Engineer: What are the two sequences?

Analyst: The target is an HTH asnC-type domain-containing protein from Alphaproteobacteria, possibly just one domain of it: MEIDDADRRILQVIQQKPDLTMRELGEQTGLSHTPCWRRLQRLQDAGILSEKRYLVDPEAVGFDIVVFCFVRIVEHRRERLQEFEKAVADVPEILQCYSLSGEHDYLLQVVSRSVRDYEATVKNALTELPNVRSISTSFTLKRVKASTYVPV

The starting design is a 72-residue minibinder: DDDVGDDEGLSFLEELKRDFQRIYQILNEIYEDLKKNPDDDDDDIEILKFLEKALRELEEVLAEFDRELKSQ

Engineer: Where does it sit?

Analyst: Its two helices cover the target helix bearing V115 to L126, the strand from R133 to F139, nearby I65, and loop residues such as T127, L141 and K142. Apart from the target's D64 and I65, residues I mention with numbers up to 72 are the binder's, and higher ones are the target's. Every structure is a model, and every binding effect is predicted from those modelled interfaces, not measured.

Engineer: What does E15W/F50V/E68Y do to the starting design?

Analyst: It is predicted to bind much more weakly, with no reliable placement on the target. Binder F50 originally lies against the target's I65, F139 and L141, and valine may be too short to cover them. The variant also gives up E68's salt bridge to K123 and adds bulk at 15, so no single swap can be blamed.

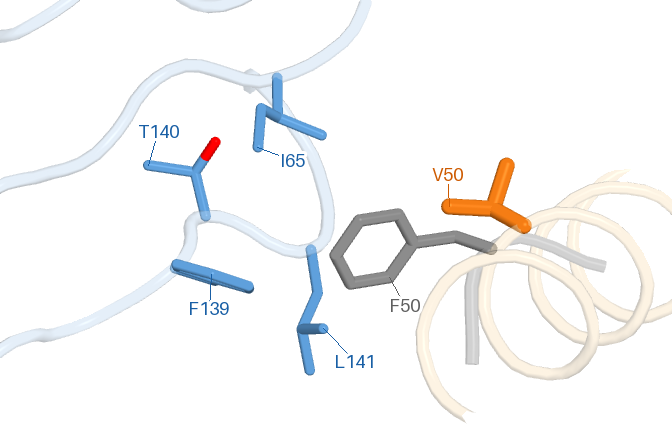
F50V near target I65, F139 and L141, with the old side chain gray, the new one orange and target residues blue. In every panel, a dashed line is a polar contact in that particular model; the text follows the consensus of the predictions, so the two can differ.

Engineer: And E15M/I23A, both in helix 1?

Analyst: This variant is predicted to bind more tightly and becomes the parent sequence. E15 only grazes the target's R133 and S134, whereas methionine settles against S134 and I135, plausibly because a flexible, nonpolar chain suits that strand. A23 keeps I23's contact with F139 but loses T137, and binder L58 now reaches F139 too. Either swap could contribute.

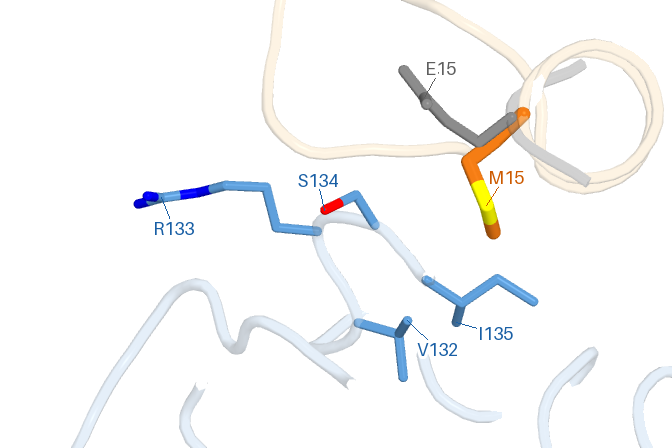
E15M beside target V132, R133, S134 and I135.

Engineer: What about D7R/D43L/E57Y?

Analyst: Predicted binding is far weaker, and the complex cannot be modelled with confidence. In the parent sequence, D7 touches the target's R133, D43 forms a salt bridge with K142, and E57 hydrogen-bonds to the backbone of V115. Removing these acids beside a positively charged surface may be the cost.

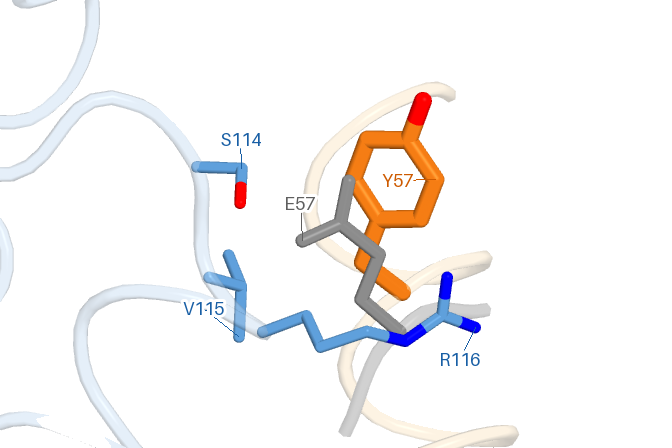
E57Y beside target S114, V115 and R116.

Engineer: How does D6S/L16I compare?

Analyst: Predicted binding is about the same, so the parent sequence stays. Neither residue at loop position 6 holds on to the target. Isoleucine at 16 meets I135 more firmly than leucine does, but binder M15 loses that same partner, which may even things out.

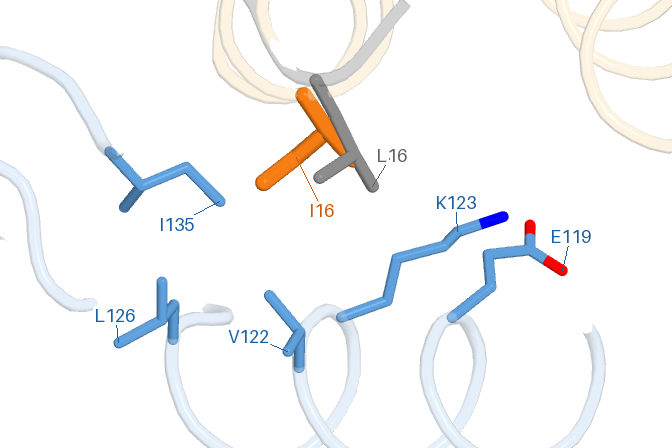
L16I among target E119, V122, K123 and I135.

Engineer: What happens with D6E/F20M/V61T?

Analyst: The variant is predicted to bind far more weakly and has no dependable pose. Binder F20 normally rests against the target's Y118 and E119, and V61 against R116. Losing the aromatic ring and making position 61 more polar could both loosen the hold on that helix. D6 has no lasting contact to lose.

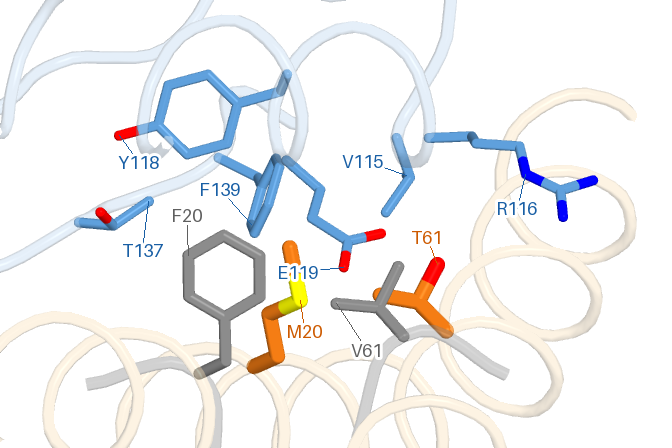
F20M and V61T near target R116, Y118 and E119.

Engineer: And F12W/R22D/E60D?

Analyst: There is no appreciable change in predicted binding, and the swaps are not kept. W12 retains the target's L126 and T127 but lets go of K123. D22 loses the arginine's hydrogen bonds to S136 and T137, while D60 turns a glancing contact with R116 into a salt bridge. Gains and losses may cancel.

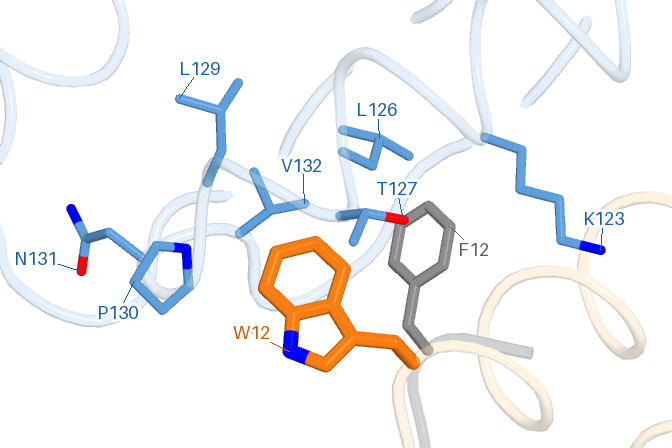
F12W near target K123, L126 and T127.

Engineer: What does D6E/D19G/E57K give?

Analyst: Much weaker predicted binding, with no trustworthy model of the complex. Binder D19 lies along the target's I135 to T137 and hydrogen-bonds to T137, including its backbone. Glycine has no side chain to do that and tends to destabilize helices. E57K also puts a positive charge near R116, so there is more than one likely cause.

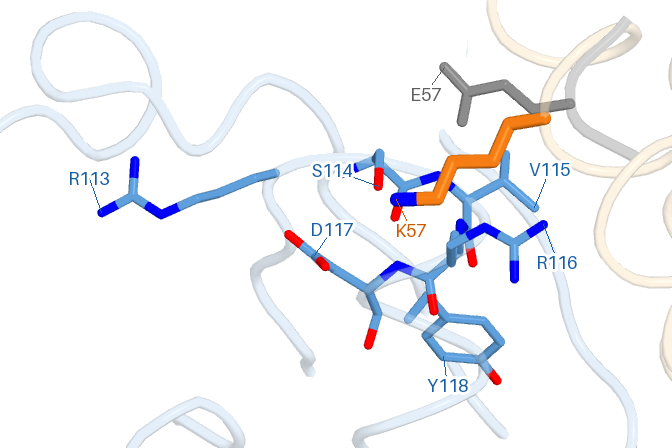
E57K near target V115 and R116, with the variant laid onto the earlier design's pose.

Engineer: How about D6E/L13K/F50Y?

Analyst: This one is predicted to bind more weakly. Y50 keeps the target's L141 but loses F139, perhaps because a hydroxyl fits poorly in that nonpolar patch. K13 loses leucine's faint contact with K123, and the salt bridge between binder E68 and K123 disappears too. E6 stays clear of the target.

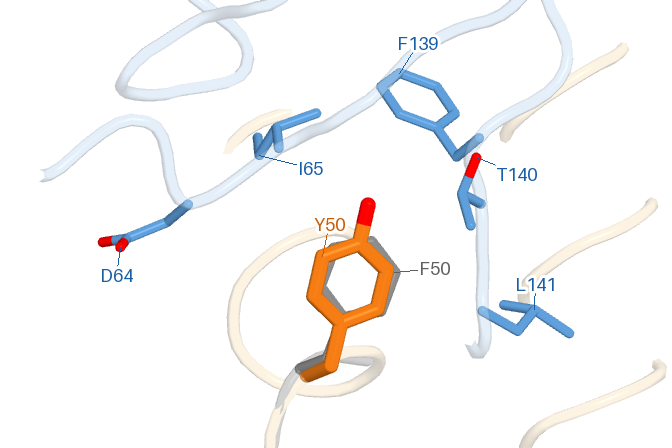
F50Y near target I65, F139 and L141.

Engineer: What of E46R/A54V/F65Y, all in helix 2?

Analyst: Together they are predicted to bind more tightly, giving a new parent sequence. Unlike E46, R46 reaches the target, hydrogen-bonding to the backbone of L141. V54 contacts V115 and F139, where alanine only brushes V115. Binder Y65 keeps phenylalanine's contact with E119 and adds a hydrogen bond to it. Each is a plausible gain, though none is isolated.

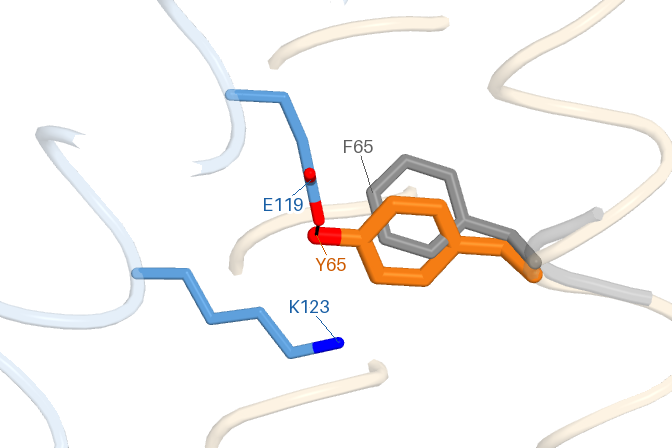
F65Y near target E119 and K123.

Engineer: And F12I/L16F?

Analyst: Predicted binding is essentially unchanged, so neither swap is carried forward. I12 keeps the target's K123 but loses L126 and T127. F16 adds E119 and V122 to leucine's contacts with K123 and I135. The larger side chain may compensate for the smaller one a helical turn away.

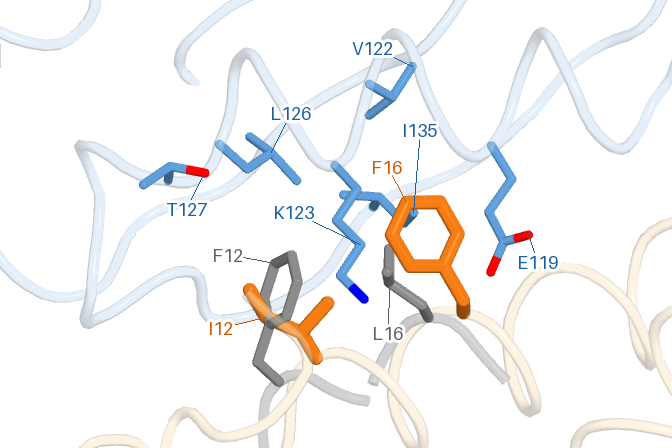
L16F and F12I near target V122, K123, L126 and I135.

Engineer: What does D19Y/L51I do?

Analyst: The pair is predicted to bind more weakly. Y19 only skims the target's I135, and the aspartate's hydrogen bonds to T137 are gone. I51 sits more firmly against L141 than leucine does, but that apparently cannot offset the lost grip on the strand.

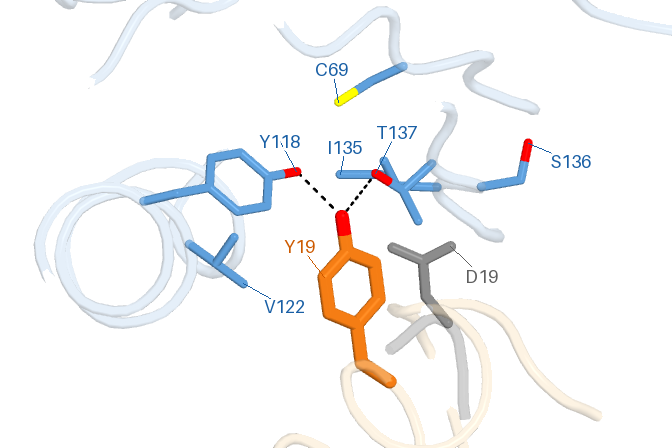
D19Y near target I135, S136 and T137.

Engineer: How does D3S/L16N/R46K fare?

Analyst: Binding is predicted to weaken. N16 gives up leucine's contacts with the target's K123 and I135 and only brushes V122 and T127; a small amide probably suits this largely nonpolar spot poorly. K46 loses the hydrogen bond to L141. Position 3 stays off the interface.

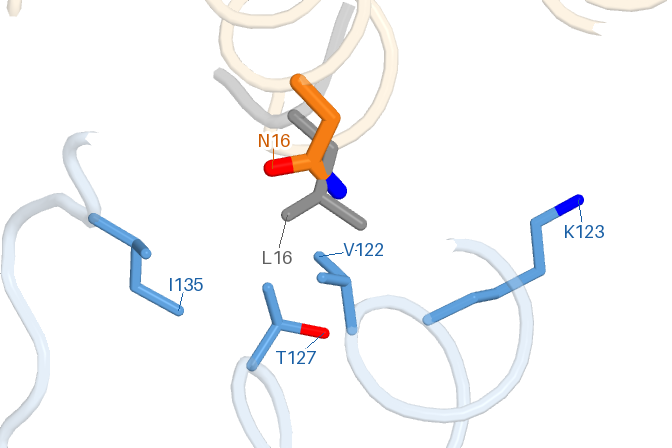
L16N near target V122, K123, T127 and I135.

Engineer: And D3K/D19F?

Analyst: It is predicted to bind more weakly, and the pose shifts. F19 contacts the target's V122 and I135 but cannot hydrogen-bond to T137, and binder F12, M15 and L16 each lose contact with part of the site. Since position 3 remains away from the target, replacing D19 is the likelier cause.

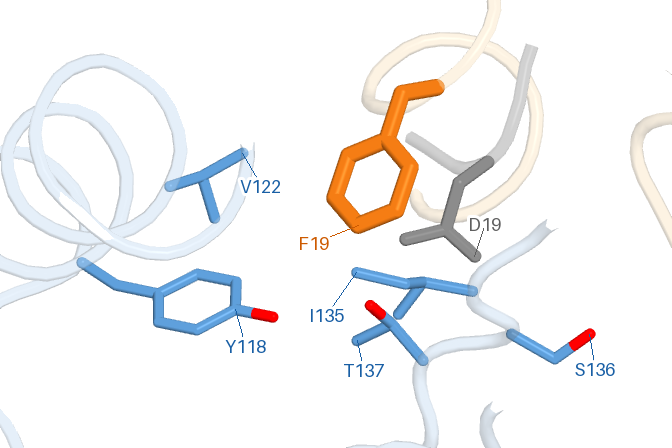
D19F near target V122, I135 and T137.

Engineer: What about D7W/F12W/E57K?

Analyst: The prediction is for weaker binding. W7 newly touches the target's R133 and S134, and W12 trades K123 for V132. K57 still lies against V115 but loses the hydrogen bond to its backbone. F12W appears earlier in a neutral variant, so I suspect the charge reversal near R116, though it is not isolated.

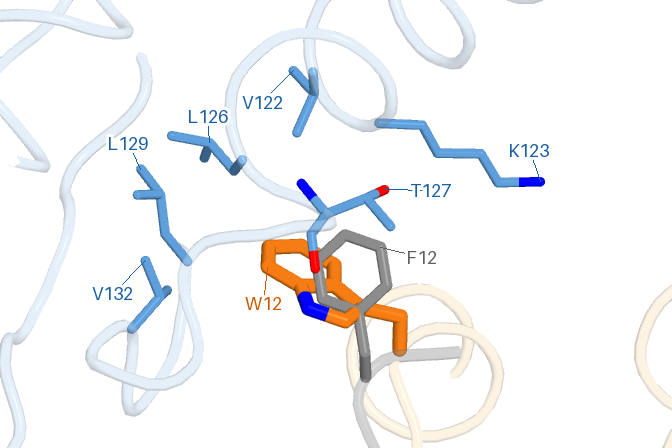
F12W near target K123, L126, T127 and V132.

Engineer: What comes of D40K/L51I/V61I?

Analyst: This variant is predicted to bind more tightly and takes over as the parent sequence. I61 spans the target's V115, R116 and E119, where valine meets only E119. I51 firms up contact with L141, joined by binder I47, although R46 loses its hydrogen bond there. Loop position 40 stays out of contact, so closer nonpolar packing is the likely explanation.

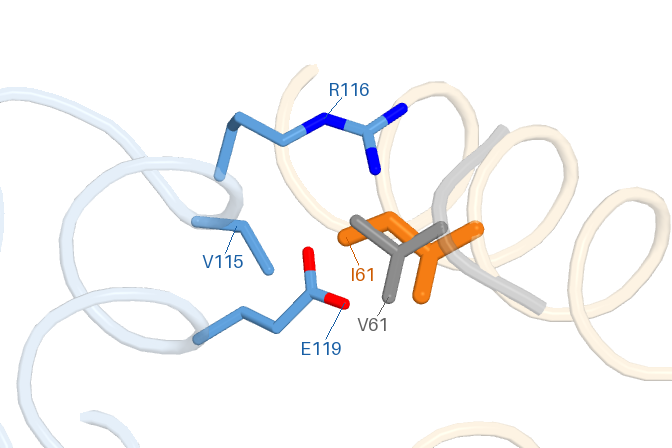
V61I beside target V115, R116 and E119.

Engineer: And L16T/I30W/V54I?

Analyst: Predicted binding weakens. T16 loses leucine's contact with the target's K123, in keeping with a small polar residue being a poor fit there. W30 touches L141 as isoleucine does, but binder I47 loses it, possibly through crowding. I54 adds target I65 to V115 and F139, without a net benefit to the variant.

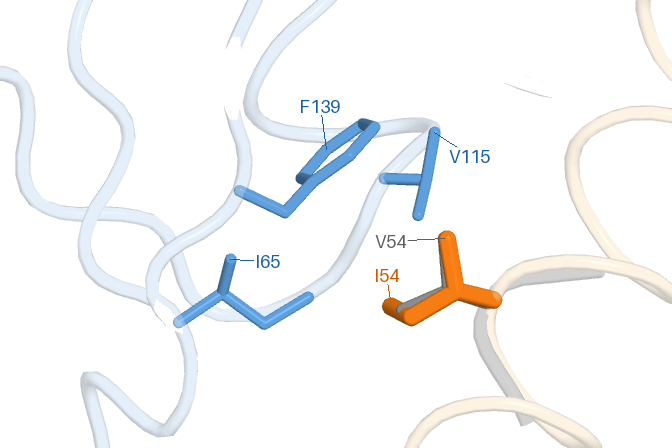
V54I near target I65, V115 and F139.

Engineer: How does M15L/A23G/L58F turn out?

Analyst: It is predicted to bind much more weakly. L15 touches only the target's R133, abandoning methionine's contacts with V132, S134 and I135. G23 loses alanine's light contact with T137 and F139 and may destabilize helix 1. F58 keeps V115 and gains F139, while binder L27 loses F139. The contacts alone do not fully explain so large a drop.

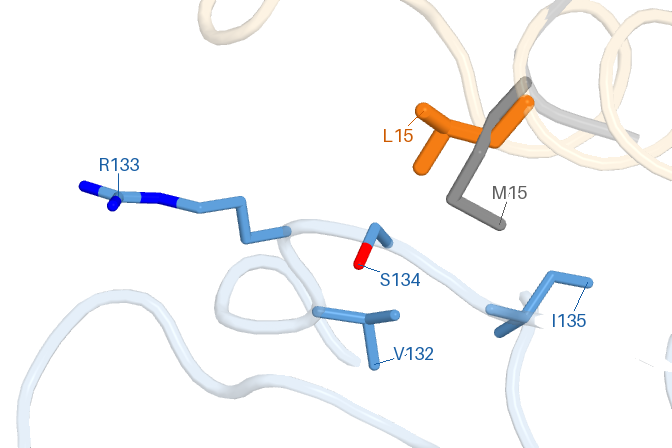
M15L beside target V132, R133, S134 and I135.

Engineer: What does F12R/L16K/F20L give?

Analyst: The variant is predicted to bind more weakly. R12 hydrogen-bonds to the target backbone at T127 and L129, and K16 forms a salt bridge with E119. However, F12's broad contact from V122 to T127 is lost, and L20 has only glancing contacts where F20 rests on Y118 and E119. The polar bonds seem a poor exchange for the aromatic packing.

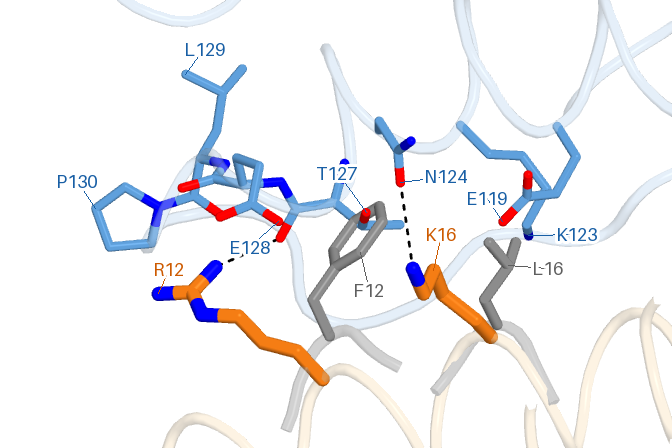
F12R and L16K near target E119, K123, T127 and L129.

Engineer: And R46D/F50Q/E64Y?

Analyst: Weaker binding is predicted. Q50 only grazes the target's I65 and L141, which phenylalanine covers. Binder Y64 loses the glutamate's salt bridge to R116, and D46 loses arginine's faint contacts with L141 and K142. Any of these losses could contribute.

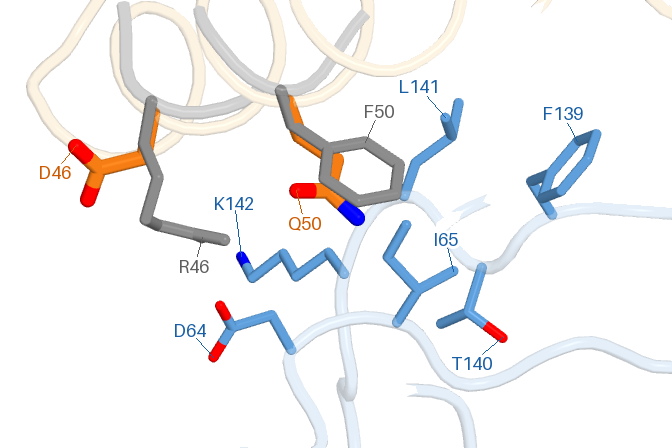
F50Q and R46D near target I65, L141 and K142.

Engineer: Which design comes out best overall?

Analyst: The one carrying E15M/I23A, E46R/A54V/F65Y and D40K/L51I/V61I. It is predicted to bind far more tightly than the start, with a confidently modelled interface: DDDVGDDEGLSFLEMLKRDFQRAYQILNEIYEDLKKNPDKDDDDIRILKFIEKVLRELEEILAEYDRELKSQ

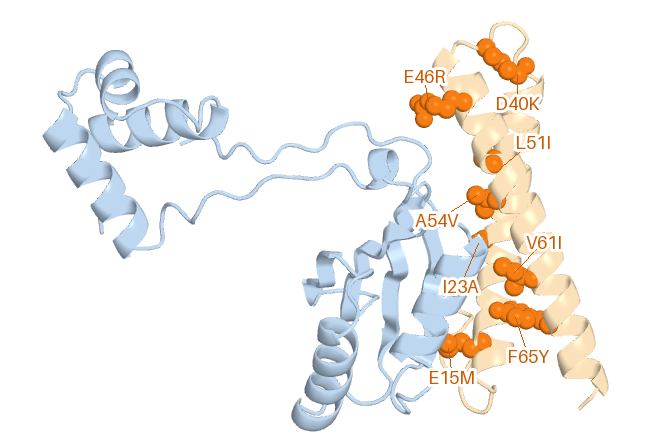
The whole final complex, with the target pale blue, the binder pale orange and side chains that differ from the start as orange spheres.

Engineer: What does this target want from a binder?

Analyst: The predictions favor broad nonpolar contact held in place by well-positioned polar groups, though the swaps come in groups and individual roles are inferred. On binder helix 1, they favor aspartate at 19 for hydrogen bonds to the target's T137, methionine at 15 along the strand, and phenylalanine at 20 against Y118 and E119. Positions 12 and 16 suit sizeable hydrophobic side chains, with some freedom of shape, while L27 and I30 cover F139 and L141.

On helix 2, they favor phenylalanine at 50 against target I65 and L141, isoleucine at 51 beside L141, and valine at 54, leucine at 58 and isoleucine at 61 around V115. Glutamate at 57 bonds to the target backbone, binder D43 and E64 pair with K142 and R116, and binder Y65 hydrogen-bonds to E119.

They disfavor glycine or aromatics at 19, glycine at 23, polar residues at 16, valine, tyrosine or glutamine at 50, and lysine or tyrosine at 57. New contacts tend not to help when they come at the expense of the aromatic packing or the hydrogen bonds from D19 and E57.